# Designing a minibinder for a positively charged site on chorismate mutase

Arginines and lysines crowd this site on chorismate mutase from a Candidatus Aminicenantes bacterium, alongside a phenylalanine and a methionine. A binder must accommodate both charged and oily surfaces. All structures and binding outcomes here were computed, not measured.

Target sequence: MKEKIFLRGIRGAIQLRKNTREEILNKTMELLKKMMEENNVKEDEIVSVFFTVTKDLNREFPAYALREMGLKNVPALCAKEIDVPKSMGKVIRILMHVYTNLSQKEIKHQYLGRTKFLRPDLSGVKNGNSNET

Starting 74-residue binder: QSYDDMSEEQKQFVLMDFFDEYIAEVKAANGGSDELPPLSRAQIAALIRAFLARKGRPADADAVIKDFTRQYLQ

In silico complex, binder last:
């Protein structure tokens, strides 16, 4: 059996309904859990986690969700997302870097709920009947 | 109160309410999976019109479709 280890990025997104500390923490934990479960990630395999929030989310650092989950040794950074006009609001995005034996094609990115349209290549929603261009 | 007269937050809730009802419909049809079927923009617009008609807001359709397209389909 070959067990090559790679450094891979896992992407995730989730949209909140309200800008509250409770929803920021709870939705971030939901997204982190899904990203780790679907890719079989253990804490000691996580290299770094980057969080962005849209400008309409400012009641807590989403990285504090890591502490709530007991992931105390995971390095993280929070930032504001680029404020592109008419883009989807109240979105938390995560880029997680991990050591894994998964190929880049095997990584299961996690665009939850309403954020599925942020990656139309993953959902098939686009102009016309094609999967996307 | 028409959609165009709503605050930006109220408008956002209208778009979210449509999406949440649509995702729930997909889950019910697909045994709990929320994988979305491939839909054209015309099919999404028809779903939005039906949603607004059920909510008693058929006159809001063009404005809601425009905002949904800008925020979710770009």
């Amino acid at each position: 059996m070959k067990e090559k280890i790679f450094l891979r990025g896992i992407r995730g997104a989730i949209q909140l309904r309200k800008n509250t500390r409770e929803e920021i923490l709870n939705k971030t934990m939901e997204l982190l859990k899904k990203m780790m479960e679907e890719n079989n990630v253990k804490e000691d395999e996580i290299v770094s986690v980057f969080f962005t929030v849209t400008k309409d989310l400012n009641r807590e650092f989403p990285a504090y969700a890591l502490r709530e989950m007991g992931l105390k040794n995971v390095p993280a950074l929070c930032a504001k997302e680029i404020d592109v006009p008419k883009s989807m609001g109240k979105v938390i995005r995560i880029l997680m870097h991990v050591y894994t034996n998964l190929s880049q094609k095997e990584i299961k990115h996690q665009y939850l709920g309403r954020t599925k349209f942020l990656r139309p290549d993953l959902s098939g929603v686009k102009n016309g009947n094609s999967n996307e261009t | 109160q028409s959609y165009d007269d709503m605050s930006e937050e109220q408008k956002q809730f209208v778009l979210m309410d449509f999406f949440d009802e649509y995702i729930a419909e997909v889950k019910a049809a697909n045994g709990g999976s929320d994988e979305l079927p491939p839909l054209s923009r015309a099919q999404i617009a028809a779903l939005i019109r039906a949603f607004l008609a059920r909510k008693g807001r058929p006159a809001d359709a063009d404005a809601v479709i425009k905002d949904f397209t800008r925020q979710y389909l770009q």

Each mutant was made from, and compared with, the best design so far, called the incumbent. Edits always refer to binder residues.

## 1. Asp17His, Pro38Leu and Leu39Ile

Asp17 in helix 1 formed a salt bridge with target Arg17, while loop residues Pro38 and Leu39 grazed the target. In silico, affinity declined sharply. No reliable binding geometry emerged. Removing the acid was a plausible cause, though not isolated.

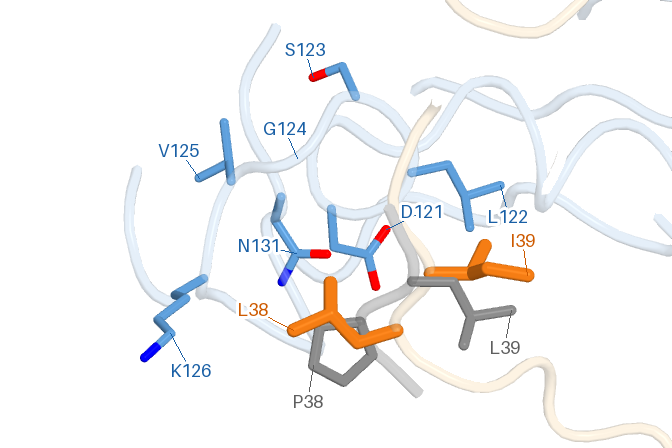
Pro38Leu and Leu39Ile near target Gly124 to Lys126, with old side chains gray, new ones orange and target residues blue. Dashes in these pictures mark polar contacts in a single prediction; some don't hold up in repeat predictions, and the text doesn't count them.

## 2. Arg70Glu

Arg70 in helix 3 rested against target Lys86, pairing two positive charges. The edit was favorable for predicted binding and became the incumbent. Glu70 kept the contact, probably replacing repulsion with attraction. Binder Tyr72 also settled against target Gln15, though binder Lys66 now approached the like-charged target Lys86.

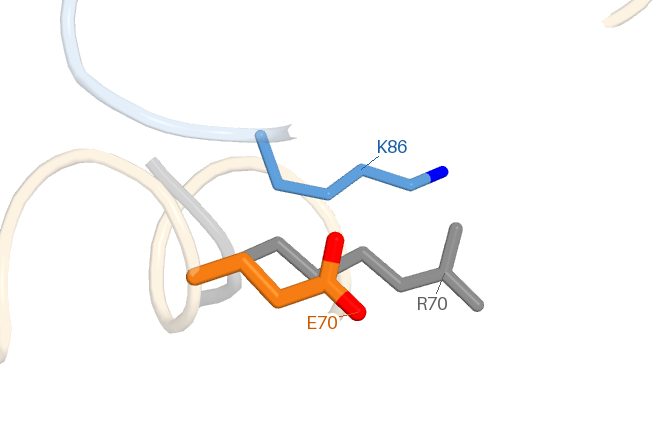
Arg70Glu beside target Lys86.

## 3. Pro38Glu and Glu70Arg

Pro38 skimmed target Gly124, and Glu70 lay against target Lys86. Following these edits, the target was predicted to be bound less well. Glu38 reached target Lys126, but restoring Arg70 undid Tyr72's packing against target Gln15. The returning positive charge likely outweighed any benefit in the loop.

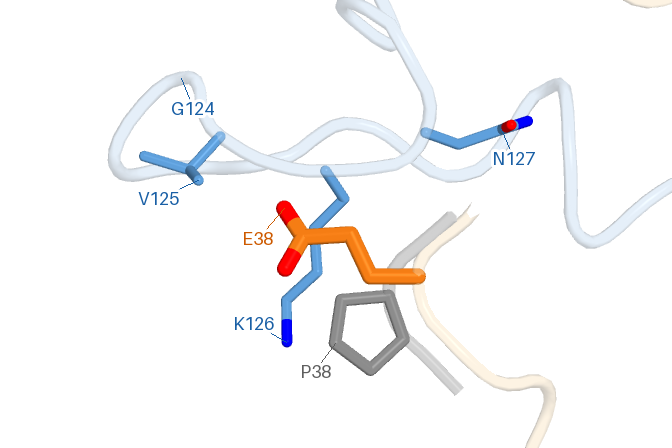
Pro38Glu near target Gly124 to Asn127.

## 4. Phe19Gly and Glu25Gln

In helix 1, Phe19 pressed against target Arg114 and Phe117, while Glu25 had no lasting partner. Here the edits raised predicted binding, and both were carried forward. Gly19 made little contact and Gln25 none, but binder Tyr22 reached target Phe117 and binder Asp34 nestled against target Lys116. Binder Glu9 lost its salt bridge to target Lys90. Removing the ring may have let neighbors fit better.

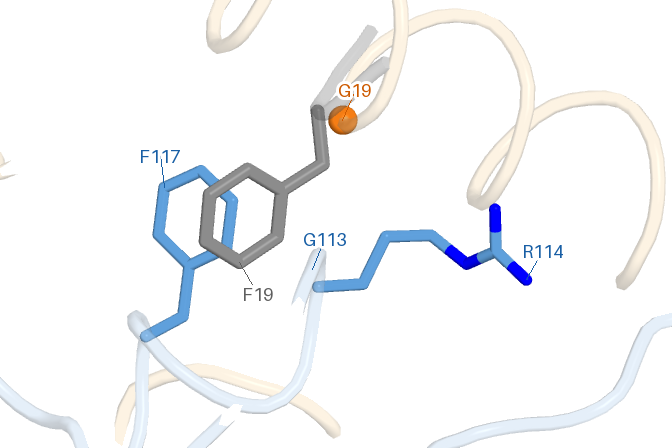
Phe19Gly with target Gly113, Arg114 and Phe117.

## 5. Tyr22Arg and Gln71Met

Tyr22 lay against target Phe117, and Gln71 in helix 3 shared a backbone hydrogen bond with target Met88. For the binder carrying these edits, modelled association was disfavored. Arg22 kept its partner and Glu9's bridge returned, but Met71 lost the hydrogen bond. That loss, or an added positive charge facing a basic site, could have been responsible.

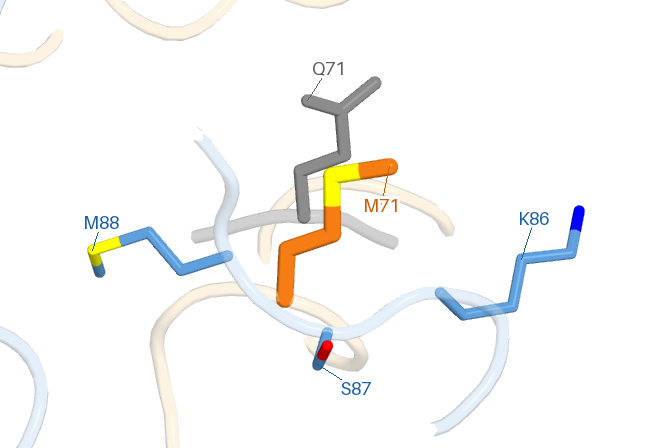
Gln71Met beside target Lys86, Ser87 and Met88.

## 6. Gln71Asn

This edit shortened Gln71, the backbone partner of target Met88, by one carbon. The mutant was dropped, with far weaker predicted binding. Asn71 kept that bond and added another to target Lys86's backbone, while Tyr72 lost its packing against target Gln15. These contacts did not readily explain so large a decline.

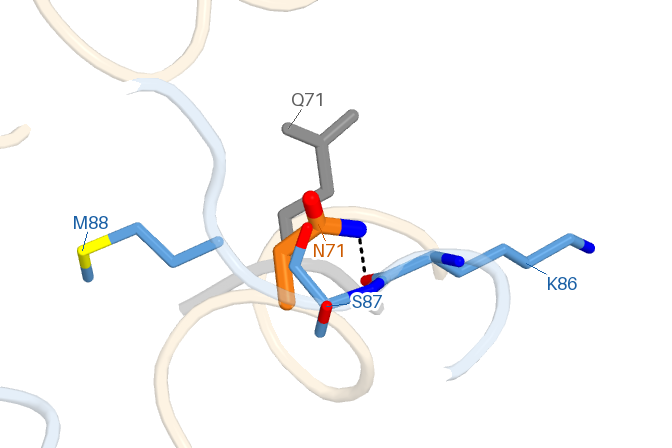
Gln71Asn beside target Lys86, Ser87 and Met88.

## 7. Phe13Asp, Gly19Ala and Ala53Val

Phe13 in helix 1 leaned on target Arg17, Gly19 brushed target Arg114 and Phe117, and Ala53 in helix 2 had no steady partner. In silico, affinity improved, and all three edits entered the incumbent. Asp13 formed a salt bridge and a backbone hydrogen bond with target Arg17, Ala19 fitted against target Arg114, and Glu9 regained target Lys90. Val53 made no lasting contact. Charge pairing and alanine's greater helix propensity may both have helped.

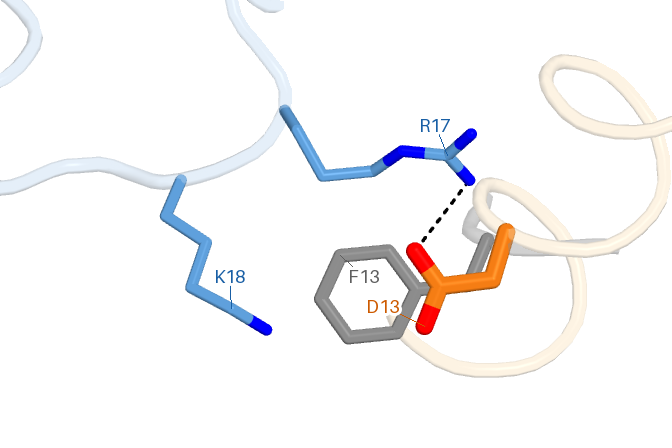
Phe13Asp beside target Arg17 and Lys18.

## 8. Asp13Asn and Met16Tyr

Asp13 paired with target Arg17, while Met16, one turn along, lay against target Gln15, Arg17 and Arg114. The combination was strongly unfavorable for predicted binding. Neutral Asn13 scarcely reached the arginine, and although Tyr16 kept methionine's partners, the binder shifted, breaking the Glu9 bridge and Gln71's backbone bond. Lost charge and added bulk were both suspects.

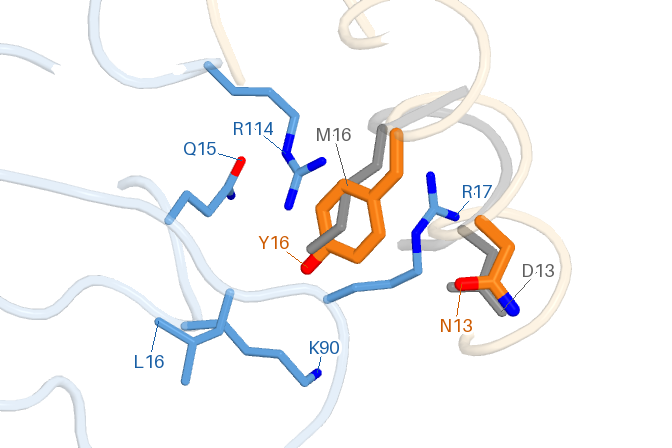
Met16Tyr and Asp13Asn with target Gln15, Arg17, Lys90 and Arg114.

## 9. Leu36His and Gln71His

Loop residue Leu36 covered target Lys116 and Phe117, and Gln71 met target Ser87 and Met88. Following these edits, the target was expected to be bound less well. His36 left both partners, and His71 exchanged the bond to target Met88 for bonds to the backbone of target Lys86 and Ser87. The new polar contacts apparently did not repay the losses.

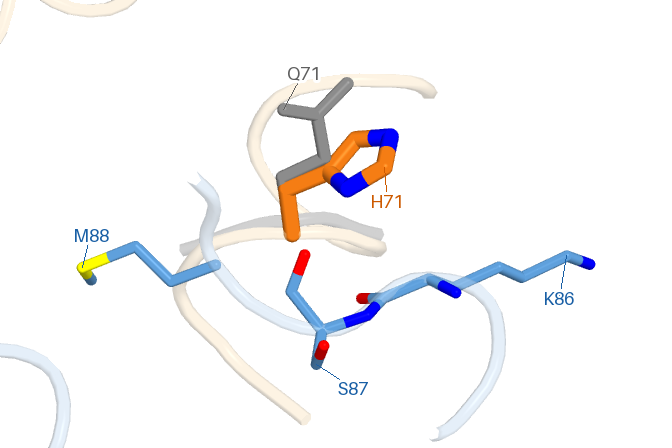
Gln71His beside target Lys86, Ser87 and Met88.

## 10. Glu9Trp and Tyr72Met

Glu9 bridged to target Lys90, while Tyr72 hydrogen-bonded to target Gln15 and lay against target Met88 and Phe117. Here the edits greatly lowered predicted binding. Trp9 found no partner, and Met72 touched target Met88 and Arg114 but lost target Gln15 and Phe117. Methionine probably could not replace a ring and hydroxyl together, though the missing acid may also have mattered.

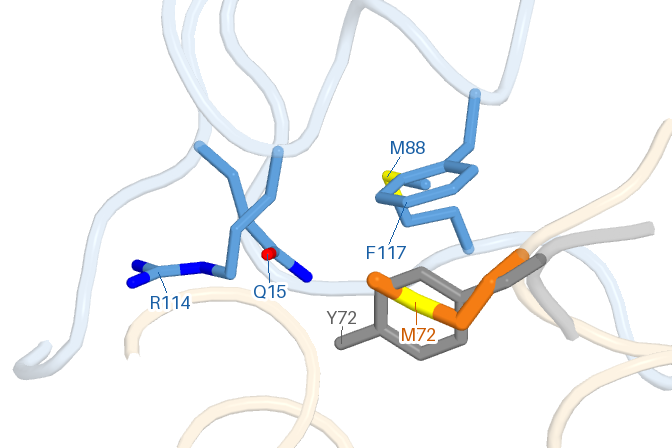
Tyr72Met among target Gln15, Met88, Arg114 and Phe117.

## 11. Leu39Gly and Phe68Leu

Leu39 grazed target Lys126, and Phe68 in helix 3 rested on target Phe117. For this mutant, modelled association was heavily disfavored. No dependable complex was found. Losing an aromatic contact or loosening the binder's fold could have explained it.

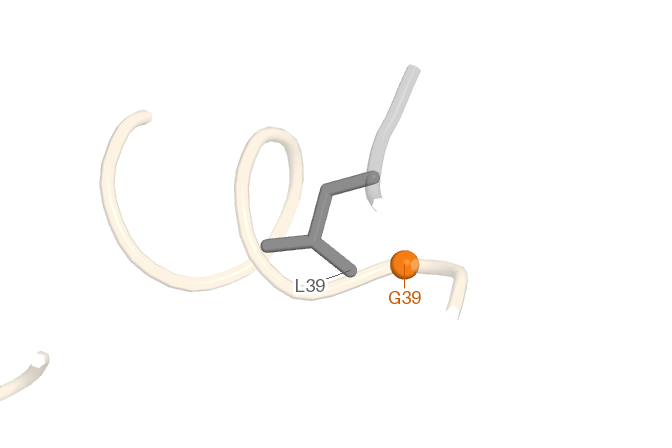
Leu39Gly, superimposed on the incumbent's pose, with no target residue close enough to draw.

## 12. Asp13Phe, Ala19Gln and Gln25Glu

Asp13 paired with target Arg17, Ala19 touched target Arg114, and Gln25 had no steady partner. The mutant was discarded, with much poorer predicted binding. Phe13 offered only packing, and Glu25 remained unengaged. Gln19 hydrogen-bonded to target Arg114's backbone and reached target Phe117, but binder Glu9, Gln71 and Leu73 each lost an interaction. This fitted a preference for an acid at 13 and a small residue at 19.

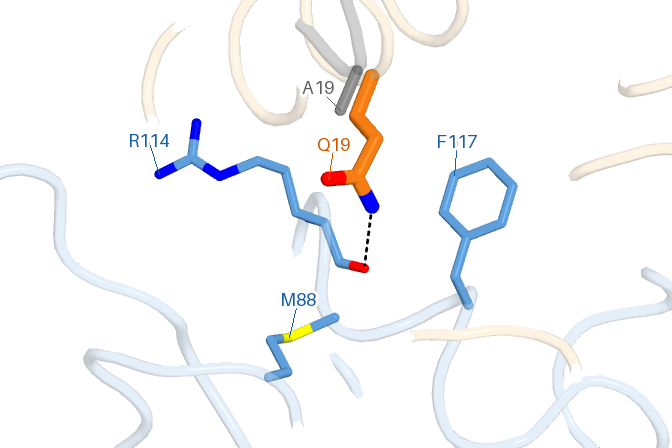
Ala19Gln with target Met88, Arg114 and Phe117.

## 13. Met16Tyr and Pro38Ile

Met16 lay against target Gln15, Arg17 and Arg114, while Pro38 brushed target Val125. In silico, affinity fell steeply. Ile38 stayed peripheral and Tyr16 kept the same partners, but Glu9's bridge and Asp13's backbone bond disappeared. A rigid ring may have seated helix 1 less well than flexible methionine.

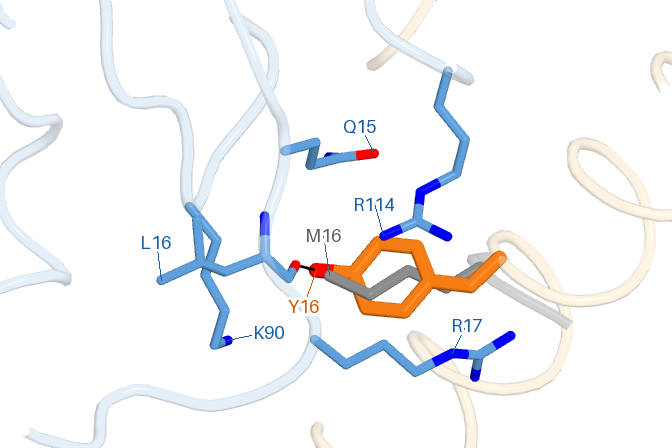
Met16Tyr with target Gln15, Arg17, Lys90 and Arg114.

## 14. Glu35Pro, Leu39Met and Leu73Glu

Loop residue Glu35 had no steady partner, and Leu39 skimmed target Lys126. Leu73, near the binder's end, touched target Phe117 and made a backbone hydrogen bond with target Asn127. The edits were highly unfavorable for predicted binding. Pro35 and Met39 made little or no contact, Glu73 lost both partners, and the binder shifted, pulling Met16 and Asp20 off target Arg114. A charge probably suited this oily patch poorly.

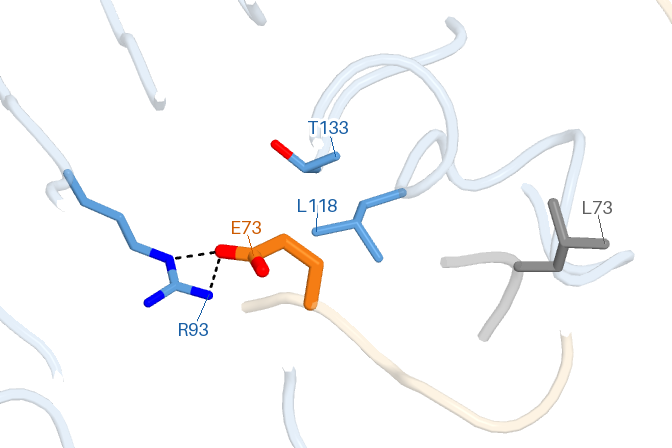
Leu73Glu with target Arg93, Leu118 and Thr133, the old binder superimposed on the new pose.

## 15. Asp20Ala

Asp20 in helix 1 formed salt bridges with target Arg17 and Arg114. Following this edit, the target was predicted to be bound far less well. Ala20 hardly reached either arginine, and a new hydrogen bond from binder Gln12 to target Asp56 did not compensate. As a lone edit, this pointed directly to the carboxylate's importance.

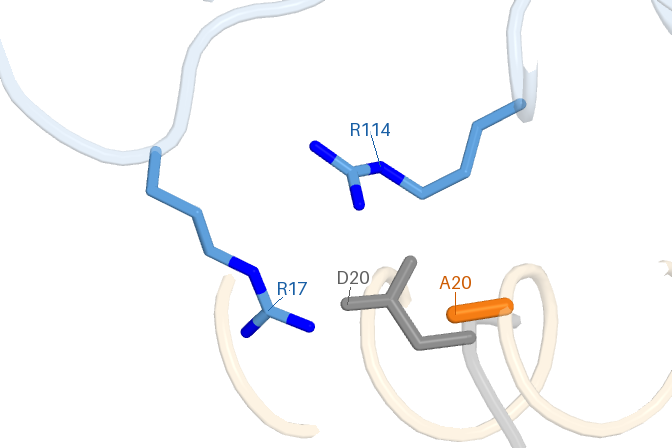
Asp20Ala with target Arg17 and Arg114.

## 16. Met16Phe, Ala19Met and Gln71Leu

Met16 contacted target Gln15, Arg17 and Arg114, Ala19 shared that last arginine, and Gln71 bonded to target Met88. Here the edits lowered predicted binding. Phe16 kept its partners and Met19 added target Phe117, but Leu71 lost the backbone bond, and binder Asp13, Glu70 and Leu73 each lost an interaction. Extra bulk may have displaced these neighbors.

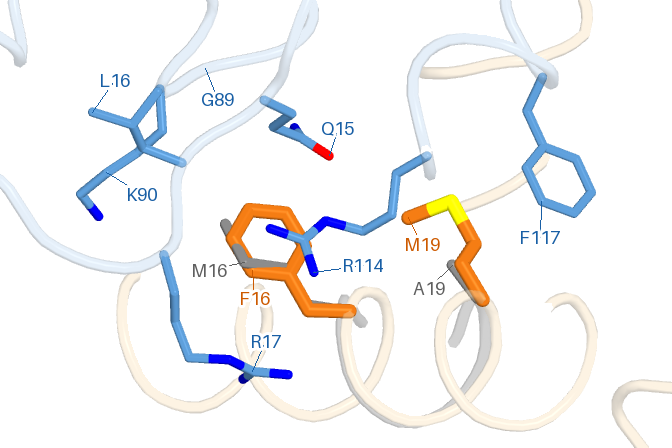
Met16Phe and Ala19Met with target Gln15, Arg17, Arg114 and Phe117.

## 17. Pro38Phe

Pro38 only brushed target Val125. For the binder carrying this edit, modelled association was on par with the incumbent, which was retained. Phe38 spread over target Lys126, Asn127 and Gly128, while Gln71 lost its backbone bond. The gain and loss may have cancelled.

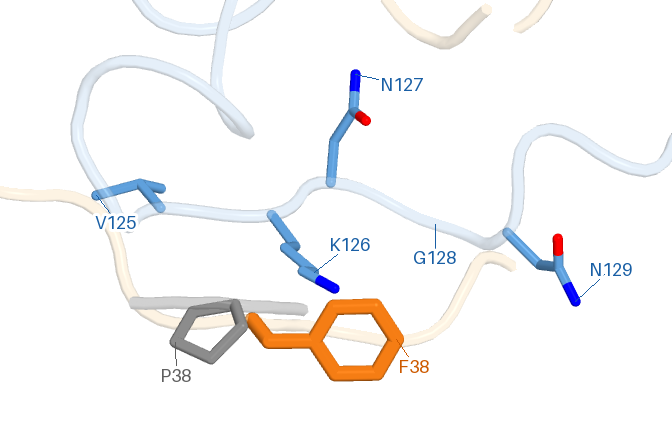
Pro38Phe along target Val125 to Asn129.

## 18. Glu35Ala

Glu35 had no lasting contact with the target. The mutant brought no predicted gain or loss and was not adopted. Ala35 was equally unengaged, suggesting that this unpaired acid contributed little.

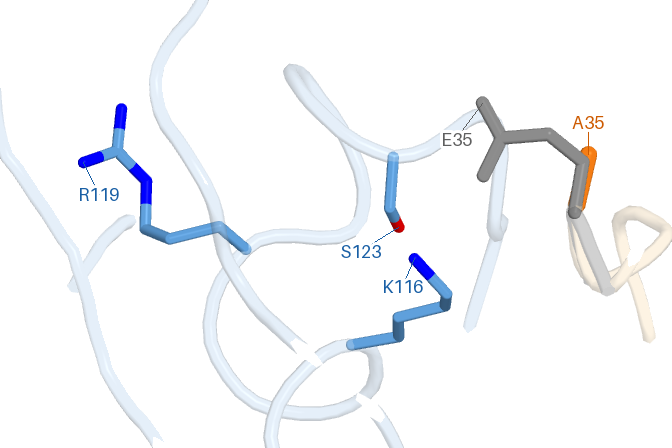
Glu35Ala near target Lys116, Arg119 and Ser123.

## 19. Glu35Gln and Ser40Ala

Glu35 lacked a steady partner, and loop residue Ser40 grazed target Asn127. In silico, affinity declined severely. No credible binding arrangement emerged, which such sparse contacts did not explain. Since position 35 had tolerated alanine, Ser40 may have supported the binder's own structure.

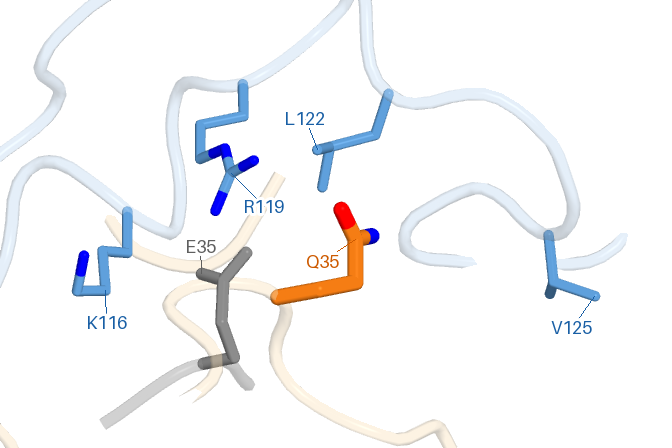
Glu35Gln near target Lys116, Arg119, Leu122 and Val125, superimposed on the incumbent's pose.

## The final design and what the target wants

Mutant 7 was the best overall, carrying Phe13Asp, Phe19Ala, Glu25Gln, Ala53Val and Arg70Glu. It was predicted to bind far better than the start, with a confidently modelled interface.

Final sequence: QSYDDMSEEQKQDVLMDFADEYIAQVKAANGGSDELPPLSRAQIAALIRAFLVRKGRPADADAVIKDFTEQYLQ

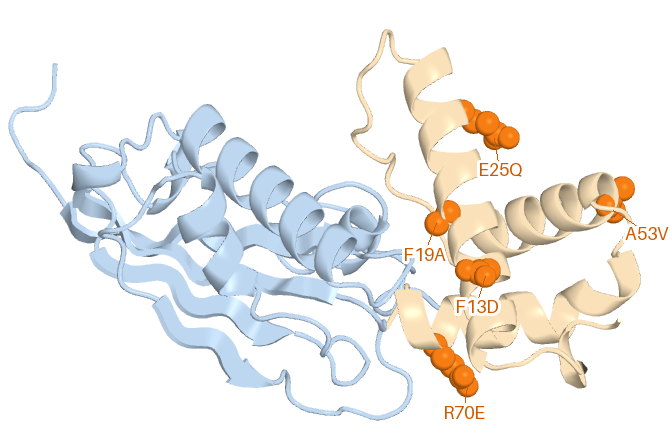
The final complex, with the target pale blue, the binder pale orange and side chains differing from the start as orange spheres.

The predictions favored acids placed directly opposite the target's basic residues. Single edits supported binder Asp20, bridging target Arg17 and Arg114, and Glu70, which formed a salt bridge with target Lys86 in the final model. Binder Asp13 and Asp17 also paired with target Arg17, Glu9 with target Lys90, and Asp34 with target Lys116.

Around target Phe117, the models favored aromatic or oily side chains: binder Tyr22, Leu36, Phe68, Tyr72 and Leu73, with Tyr72 also hydrogen-bonding to target Gln15. Flexible methionine at binder position 16 and a small residue at 19 appeared to suit the surface around target Arg114, though this evidence came from combined edits. Every mutant replacing binder Gln71 was predicted to bind less well.

The predictions argued against removing paired acids, putting arginine at binder position 70, adding bulk at 16 or 19, and placing polar substitutes beside target Phe117. They also counselled caution in the binder's long loop, where some edits were tolerated but sparse contact did not guarantee a harmless change.